A tyrosine stood out on one strand of this target, a glycoside hydrolase from Niabella (possibly just one domain of it), and the first helix of a 94-residue minibinder lay across its ring.

Target sequence: MTGANGIATQGKIFLVASGNYNDRSSSDSAFVYSHDQGKTWRLPVTMPAGYRSAVCFTGKNKAVTCGIAGIDISKDGGVNWKKISEEGFNTCAYNKADNSVYFVGNNGRVGKLLLR

Starting binder: GNDDDEKLVLVFKSGDGEQKVVIDLSELIKAFDDAKSPEELRKLMFELIKKHKPDFDEEEYPIKFRVYLISDDDYDDVKYVDLDDFFIELQKEQ

Computed backbone of the complex, before any changes:
């Protein structure tokens, strides 16, 4: 996985948005997490609500994921996700200086999430 | 330097396929930081896109903005903000 936004790490926490691509037909999302630096992997207890292609950390244990089916957030290191938007984006990136996540996607779509 | 600057791929429909424009995160951030109105943001984004793809046609490929505000306490209060309201909110905070 060489995508800029498909994998994110913070200490022992690894998040993978594009996961096991061979299992896409049997589950809604290939999102997985590890809290032990990739030694073991788990599915979230509350999954992101659809396909996600990018993920980034925004603070300690806090992350944002996006994909063509929407945006989700986690505050517990990827264990539980809450959908915050139905709007699709392909990639996202966090900027610490303004505490914001920037998104770009299909159909000329550009997004910004201000974390206040 | 720029070695750590993330790349973002903006995608537009173009006839039978898609056009892709690769921009730097720092450039996108600067456009949002420099703009003082929705009109200025659209202009700055168009200039940024043309820098990377000089034959880009804004009339055929409009840019669609989505802005969100969220409380950072517990991510409890997320709201979508249209671009006009975003600049109004930005004035209150700056």
């Amino acid at each position: 996985m060489t995508g800029a936004n498909g994998i994110a790490t913070q200490g022992k926490i690894f998040l993978v948005a594009s996961g096991n691509y061979n299992d896409r037909s049997s589950s809604d999302s290939a999102f997985v997490y590890s809290h032990d630096q990739g030694k073991t992997w788990r599915l979230p207890v509350t999954m992101p609500a659809g396909y996600r292609s990018a993920v980034c950390f925004t603070g300690k244990n806090k992350a944002v994921t996006c994909g063509i089916a929407g945006i989700d957030i986690s505050k517990d290191g990827g264990v539980n996700w809450k959908k915050i938007s139905e709007e699709g984006f392909n990639t996202c990136a966090y900027n610490k200086a303004d505490n914001s996540v920037y998104f770009v996607g299909n159909n000329g779509r550009v997004g910004k999430l201000l974390l206040r | 330097g720029n070695d750590d600057d993330e790349k973002l791929v903006l995608v537009f429909k173009s006839g039978d396929g898609e056009q892709k424009v690769v921009i730097d995160l720092s450039e996108l951030i600067k456009a949002f930081d420099d703009a003082k109105s929705p009109e200025e943001l659209r202009k700055l984004m168009f200039e940024l896109i043309k820098k990377h793809k000089p034959d880009f046609d804004e009339e055929e490929y409009p840019i669609k903005f989505r802005v969100y505000l969220i409380s950072d306490d517990d991510y409890d209060d997320v709201k979508y903000v249209d671009l006009d309201d975003f600049f109004i909110e930005l004035q209150k905070e700056q």

That tyrosine was the target's Y102. Nearby, binder strand 1 paired with the backbone around target G105 to G108, while strand 3 ran along the target's C-terminal strand to R116. All structures and outcomes here came from computer prediction, and none was measured in an assay. Each step applied several binder mutations to the current lead, initially the starting design.

## Step 1

F32Q+K64R+F65M+D76F came first. F32 had rested on target Y102, V110 and K112, K64 had paired with the target backbone, F65 had touched target V110, and D76 had made little contact. Predicted affinity fell sharply, and no reliable binding pose emerged. Putting a polar amide into the greasy patch at position 32 was one plausible cause.

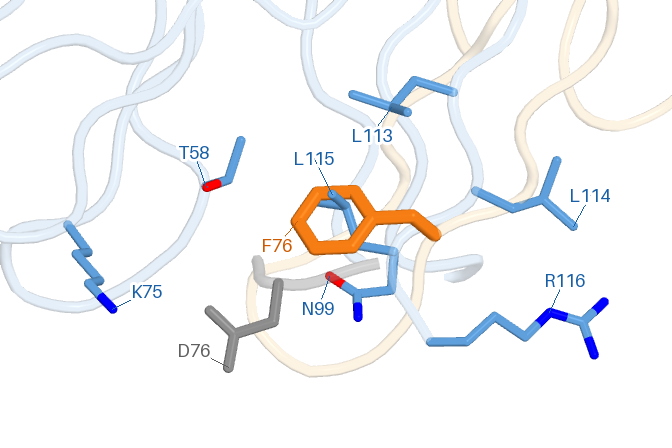
D76F laid onto the earlier pose near target K75 and L113 to R116, with the old side chain gray, the new one orange and target residues blue. The close-ups each come from a single predicted structure, whose polar contacts are dashed; the discussion ignores those that don't recur across predictions.

## Step 2

In E6M+I29N+Y68D+Y75W, E6 had touched target A93, and I29 target N95 and Y102. Y68 had covered target I71 and L113 and hydrogen-bonded to S85, while Y75 had hydrogen-bonded to target T58. The variant ranked far lower and could not be placed with confidence. Both I29N and Y68D made hydrophobic contacts polar, so either could have been responsible.

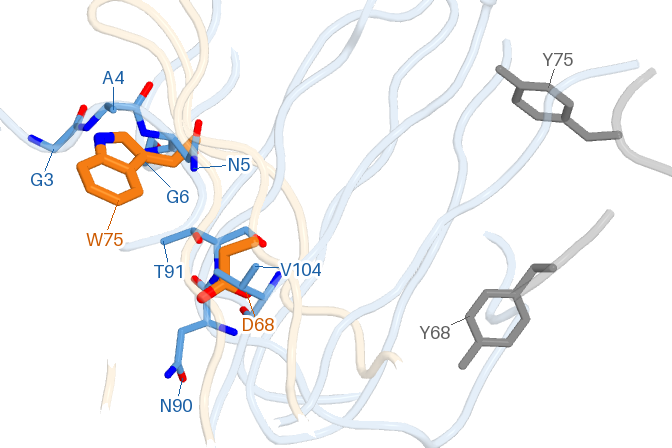
Y75W and Y68D laid onto the earlier pose, with target G3 to G6, N90, T91 and V104.

## Step 3

L28A+F32H+Y68L changed two residues lying on target Y102, plus the tyrosine over target I71 and L113. It scored far below the current lead, again with an uncertain pose. Shrinking L28 and making F32 more polar probably left the target's ring poorly covered.

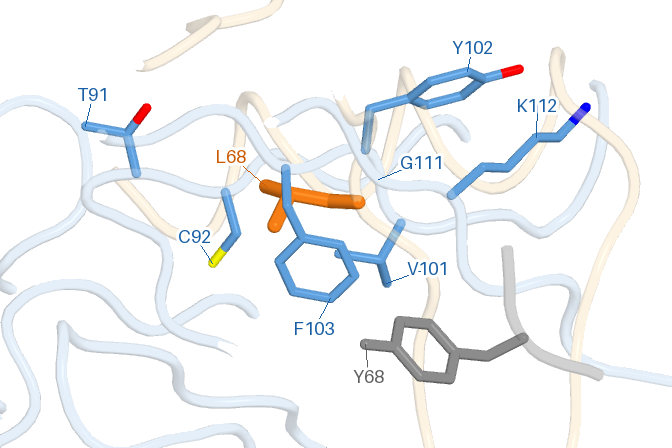
Y68L laid onto the earlier pose, with target Y102, G111 and K112.

## Step 4

Before L25F+L69I+I70L, L25 had touched target A93 and Y102, L69 target L114, and I70 target L113 and L115. Predicted affinity rose, and this became the current lead. F25 reached further, adding target Y94 and N95, whereas I69 and L70 made fewer contacts than their predecessors. The broader ring looked like the explanation, though it was not tested alone.

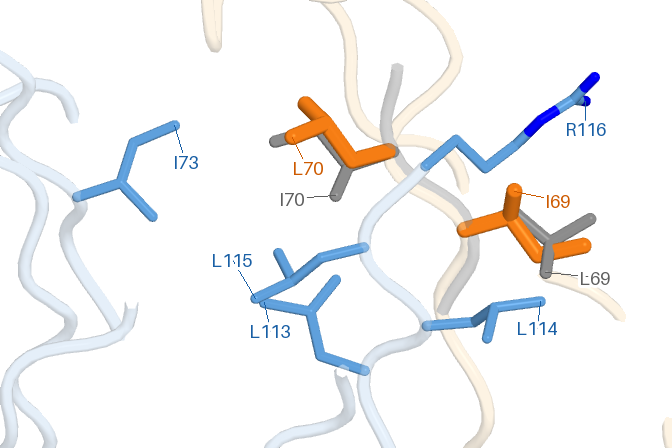
I70L and L69I beside target I73 and L113 to R116.

## Step 5

Next was V11I+F65M+I69F. V11 had formed backbone hydrogen bonds with target G105, N107 and G108, F65 had leaned on target V110, and I69 had only grazed the target. The combination was predicted to be very harmful. M65 still reached target V110, but I11 kept only the N107 bond, and binder L10 lost target G108 and V110. Strand 1 seemed to have slipped, perhaps because bulky F69 disturbed the fit from a distance.

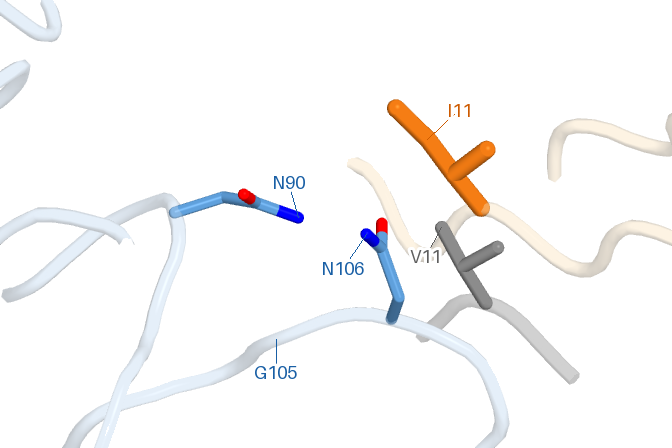
V11I with target N90, G105 and N106.

## Step 6

D3I+L8V+S71D replaced L8, which sat on target V104, and two residues with no consistent target contact. Predicted affinity held roughly steady, so the lead was unchanged. V8 kept its contact, I3 found target N95, and D71 formed a salt bridge with target R116. Some loosening of strand 1 may have offset those gains.

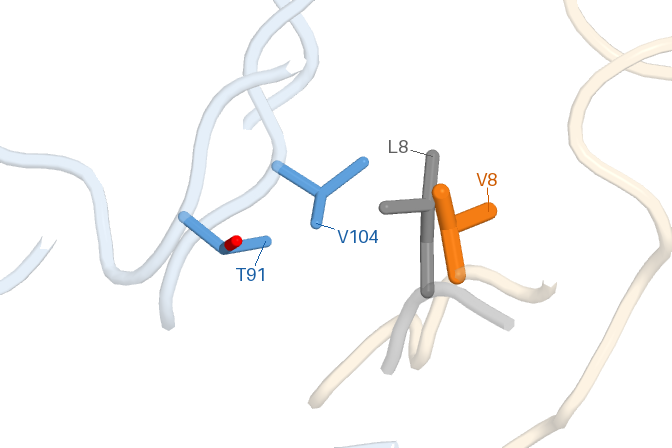
L8V with target T91 and V104.

## Step 7

N2Q+F25I+Y75H+F86M altered F25, spread over target A93 to N95 and Y102, and Y75, nestled among target T58, K62 and I73 to K75. N2 and F86 had made little or no contact. This variant ranked much lower. I25 lost target Y94 and N95, H75 retained only target K75, and strand 1 slipped again. The branched isoleucine may have suited the helix poorly, but the cause was not isolated.

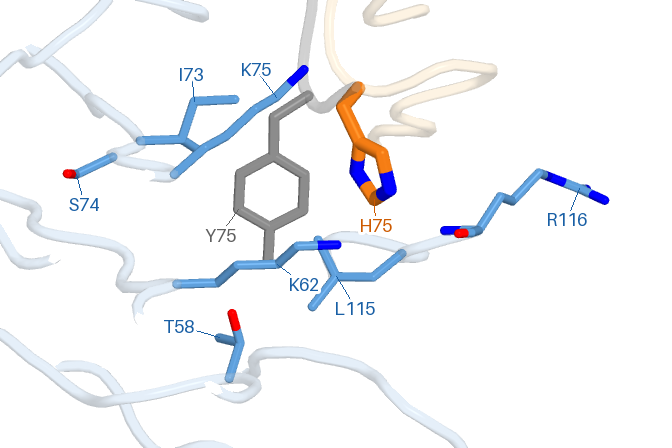
Y75H with target T58, K62, I73 and K75.

## Step 8

F25W+I69N+D73H revisited the ring beside target Y102 and the lightly engaged I69, and changed D73, whose backbone had bonded to target K62. Predicted affinity dropped steeply. The pose shifted, with W25 moving toward target T91, C92 and V104 and H73 losing contact. Tryptophan may have been too large here, and asparagine may have weakened strand 3.

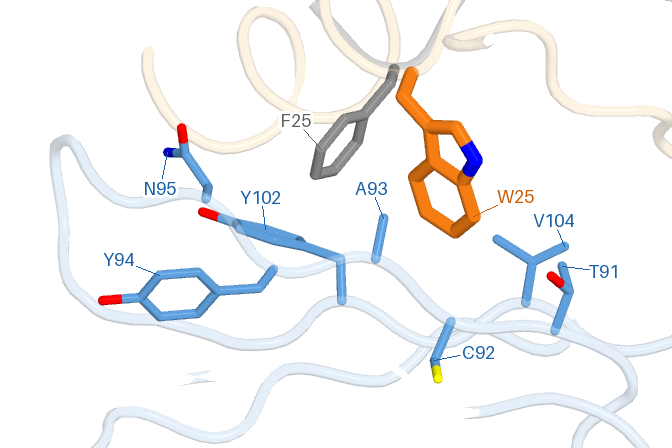
F25W with target T91 to N95, Y102 and V104.

## Step 9

V11Y+Y68L+Y75Q changed the valine beside target N106 and the tyrosines bonded to target S85 and T58. The set was predicted to be harmless but no better, and was not kept. Y11 touched target N90 and N106, L68 preserved the backbone pairing and the target L113 contact, and Q75 largely let go. Neither tyrosine seemed essential, which pointed toward the helix mutations in step 3.

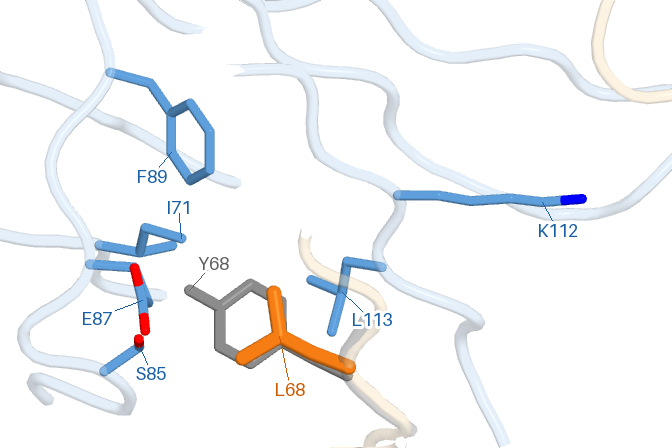
Y68L with target I71, S85, F89 and L113.

## Step 10

With L10E+Y68E+E93Y, the residues replaced were L10, lying on target V104, G108 and V110, Y68, over target I71, F89 and L113, and the unengaged E93. The design scored far below the current lead and had no dependable pose. Burying carboxylates against nonpolar surface is costly, and position 68 also lay near target E87, a possible source of repulsion.

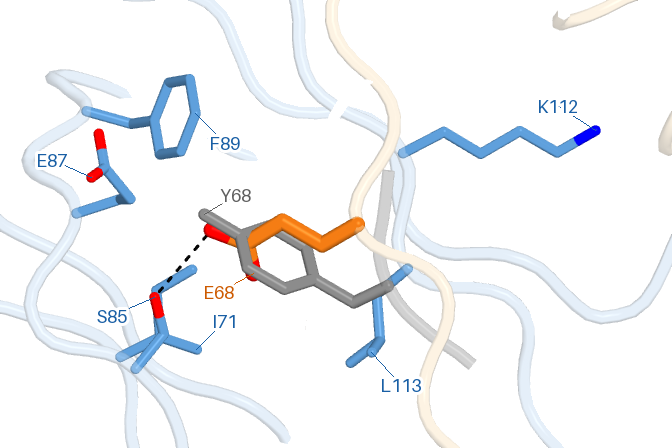
Y68E with target I71, E87, F89 and L113.

## Step 11

E6D+L10N+F12T+L28K combined a change at the edge, near target A93, with changes to L10 and F12, both on target G108, and L28, on target Y102. Predicted affinity fell a long way, and the binder's placement became unclear. Swapping hydrophobic side chains for polar ones probably undermined the interface, the binder's own core, or both.

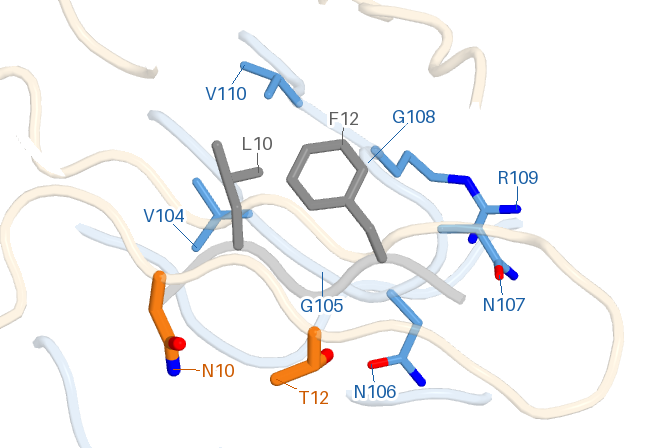
L10N and F12T laid onto the earlier pose, with target V104 to V110.

## Step 12

In E6K+I23F+R66I+S71D, the most involved residue was R66, which had formed a salt bridge with target E87 but also sat near the like-charged target R109. E6, I23 and S71 had hardly engaged the target. The variant ranked higher and took over as the current lead.

I66 kept the backbone bonds and the packing on target E87, F89 and R109. K6 touched target A93, while F23 and D71 only brushed the target. Removing the repulsion with a strand-friendly side chain may have outweighed the lost salt bridge, though the credit belonged to the whole set.

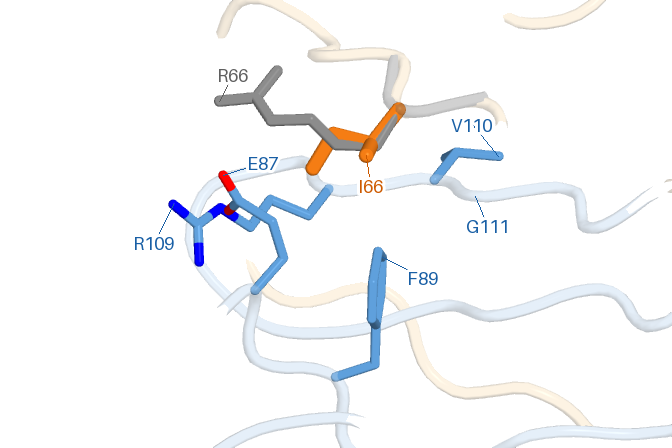
R66I with target E87, F89 and R109.

## Step 13

G1W+D72E+D76G changed the free N-terminus, D72, which had bridged to target K62, and D76, whose backbone had bonded to target K82. It scored level with the current lead and was set aside. E72 preserved the salt bridge, W1 and G76 made only glancing contacts, and binder Y75 lost its bond to target T58. This loop appeared forgiving.

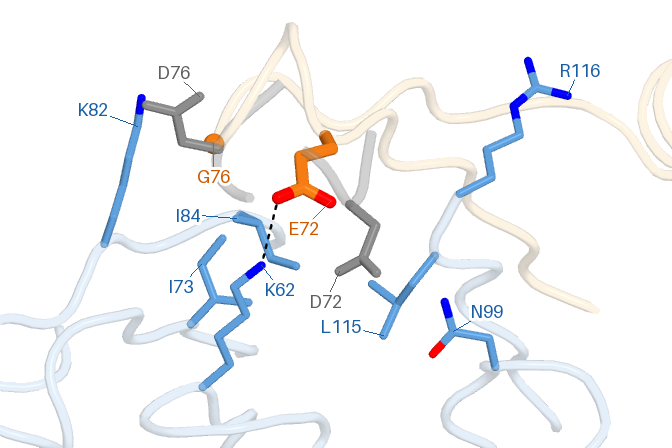
D72E and D76G with target K62, K82 and R116.

## Step 14

D72E+Y75D+K79R altered the partner of target K62, the tyrosine bonded to target T58, and a lysine near target R116. Predicted affinity was essentially unchanged, and the lead stood. E72 again held its salt bridge, D75 traded the ring's contacts for a backbone bond to target K82, and R79 remained close to a like charge. An acid may have been tolerable at 75 because the surrounding target surface was rich in lysine.

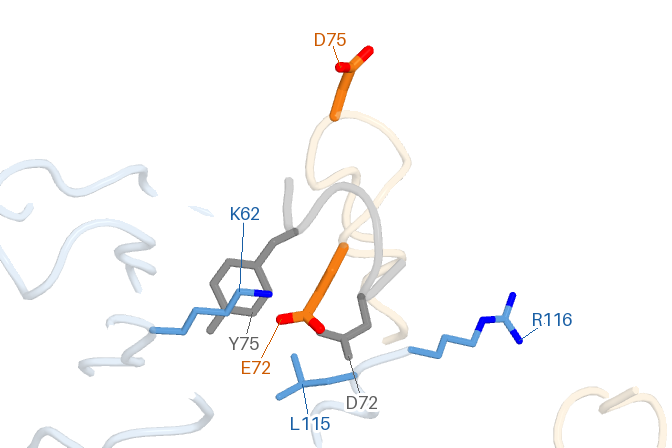
Y75D and D72E, with the old binder laid onto the new pose, near target K62, L115 and R116.

## Step 15

V9D+V11A+F65M+Y80Q replaced V11, paired with the target loop around N107, F65, on target V110, and the marginal V9 and Y80. These were predicted to be harmless, without displacing the lead. A11 kept all the backbone bonds, suggesting that the main chain mattered most there. M65 only skimmed target V110, so F65M alone was unlikely to explain steps 1 and 5.

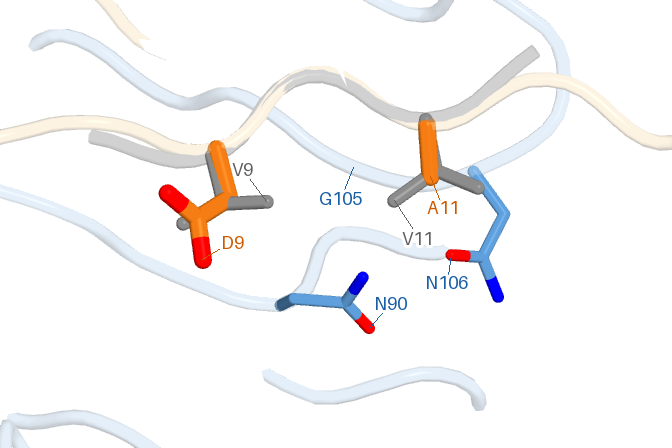
V11A and V9D with target N90, G105 and N106.

## Step 16

Of the residues changed in K13S+I63V+D73E+F86L, only F86 had made firm contact, with target K112 and L114. The variant ranked about the same and was not adopted. L86 kept target L114, V63 settled on target V110, and S13 and E73 stayed peripheral. These mostly conservative swaps apparently changed little that mattered.

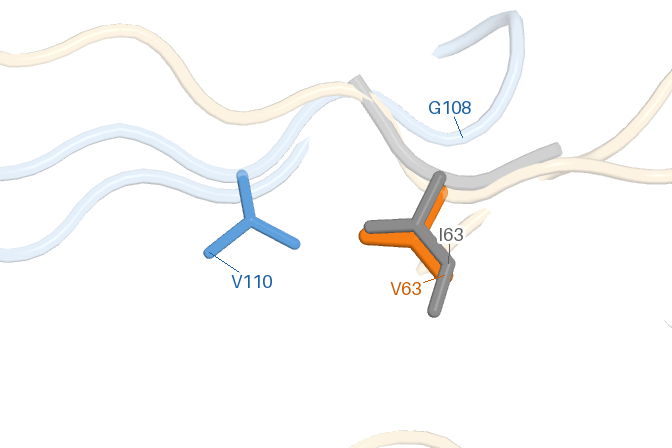
I63V with target G108 and V110.

## Step 17

D4L+V11I+Y80K changed the unengaged D4, the backbone-paired V11, and Y80, which had just reached target S85. It scored above the current lead and replaced it. K80 formed a salt bridge with target E87, the acid that had lost its partner R66, and this was a plausible source of the gain. L4 grazed target N95, and I11 kept the full backbone pairing, so isoleucine had probably not been the problem in step 5.

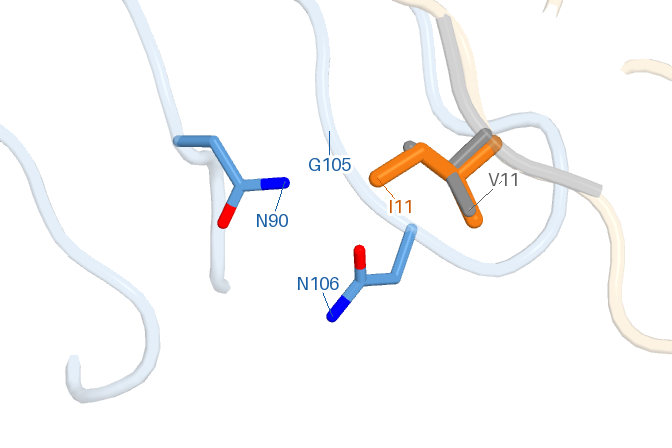
V11I beside target N90, G105 and N106.

## Step 18

F25L+Y68F+L70S changed the ring reaching target Y94 and N95, the tyrosine bonded to target S85, and the leucine on target L115. Predicted affinity barely moved, and the lead stayed. L25 retreated to target A93 and Y102, F68 packed without the hydroxyl's bond, and S70 still touched target L115. The hydroxyl thus seemed dispensable, and the case for F25 driving step 4 weakened.

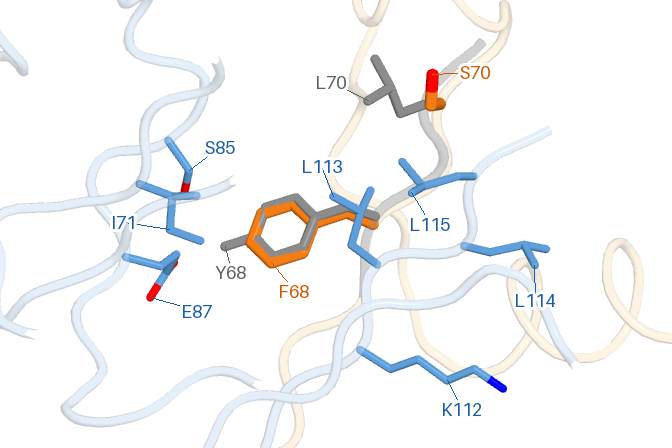
Y68F and L70S with target I71, S85 and L113 to L115.

## Step 19

Before L28F+F65L+Y75R, L28 had rested on target Y102, F65 on target V110, and Y75 between target K62 and K75. The variant ranked lower. F28 added target V104 and V110 and L65 kept its contact, but R75 nearly disengaged and strand 1 lost backbone bonds. The larger F28 may have crowded that strand, or the target's lysines may have repelled the arginine.

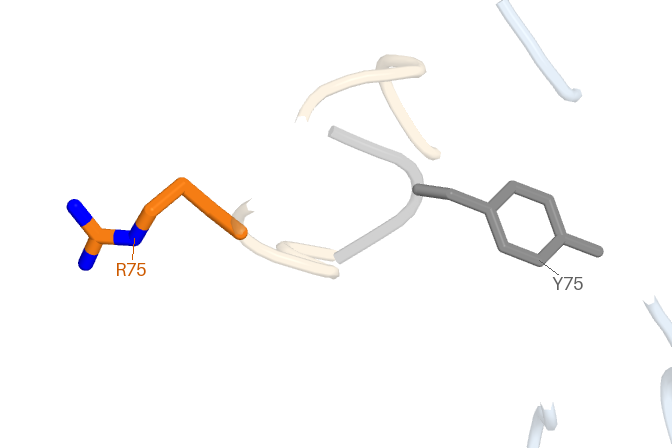
Y75R, with the old binder laid onto the new pose and no target residue close enough to draw.

## The resulting design

The best design came from step 17 and carried D4L+E6K+V11I+I23F+L25F+R66I+L69I+I70L+S71D+Y80K, accumulated over steps 4, 12 and 17. It ranked far higher than the start, with a confidently predicted interface.

Final binder: GNDLDKKLVLIFKSGDGEQKVVFDFSELIKAFDDAKSPEELRKLMFELIKKHKPDFDEEEYPIKFIVYILDDDDYDDVKKVDLDDFFIELQKEQ

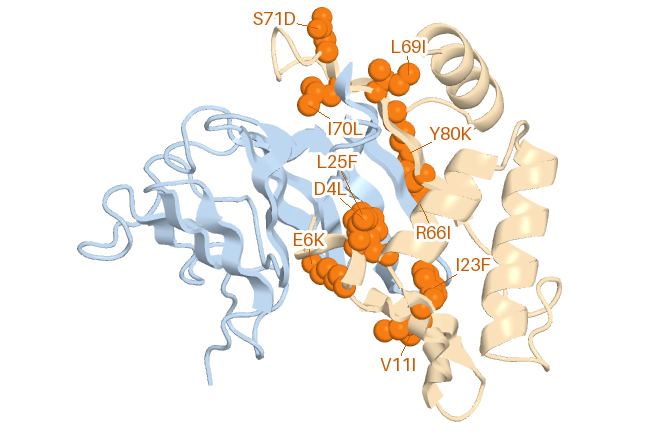
The whole final complex, with the target pale blue, the binder pale orange and side chains that differ from the start as orange spheres.

## What this target wants

The predictions favored backbone pairing from binder position 11 to target G105 to G108, and from positions 64 to 72 along the target's C-terminal strand. Around target Y102 and V110, they favored hydrophobic packing: leucine at binder positions 10 and 28, isoleucine at 29, phenylalanine at 32, and phenylalanine or leucine at 25. Position 68 accepted tyrosine, phenylalanine or leucine over target L113.

At the rim, the preferred designs had isoleucine at 66 beside target R109, lysine at 80 facing target E87, and an acid at 72 facing target K62. Positions 11 and 75 tolerated considerable variety.

Since mutations always came in groups, the warnings are inferences. The predictions disfavored sets with polar or charged residues at 10, 28, 29 or 32, acids at 68, isoleucine or tryptophan at 25, phenylalanine or asparagine at 69, and phenylalanine at 28 together with arginine at 75. Added contacts did not make up for pulling strand 1 off the target's backbone.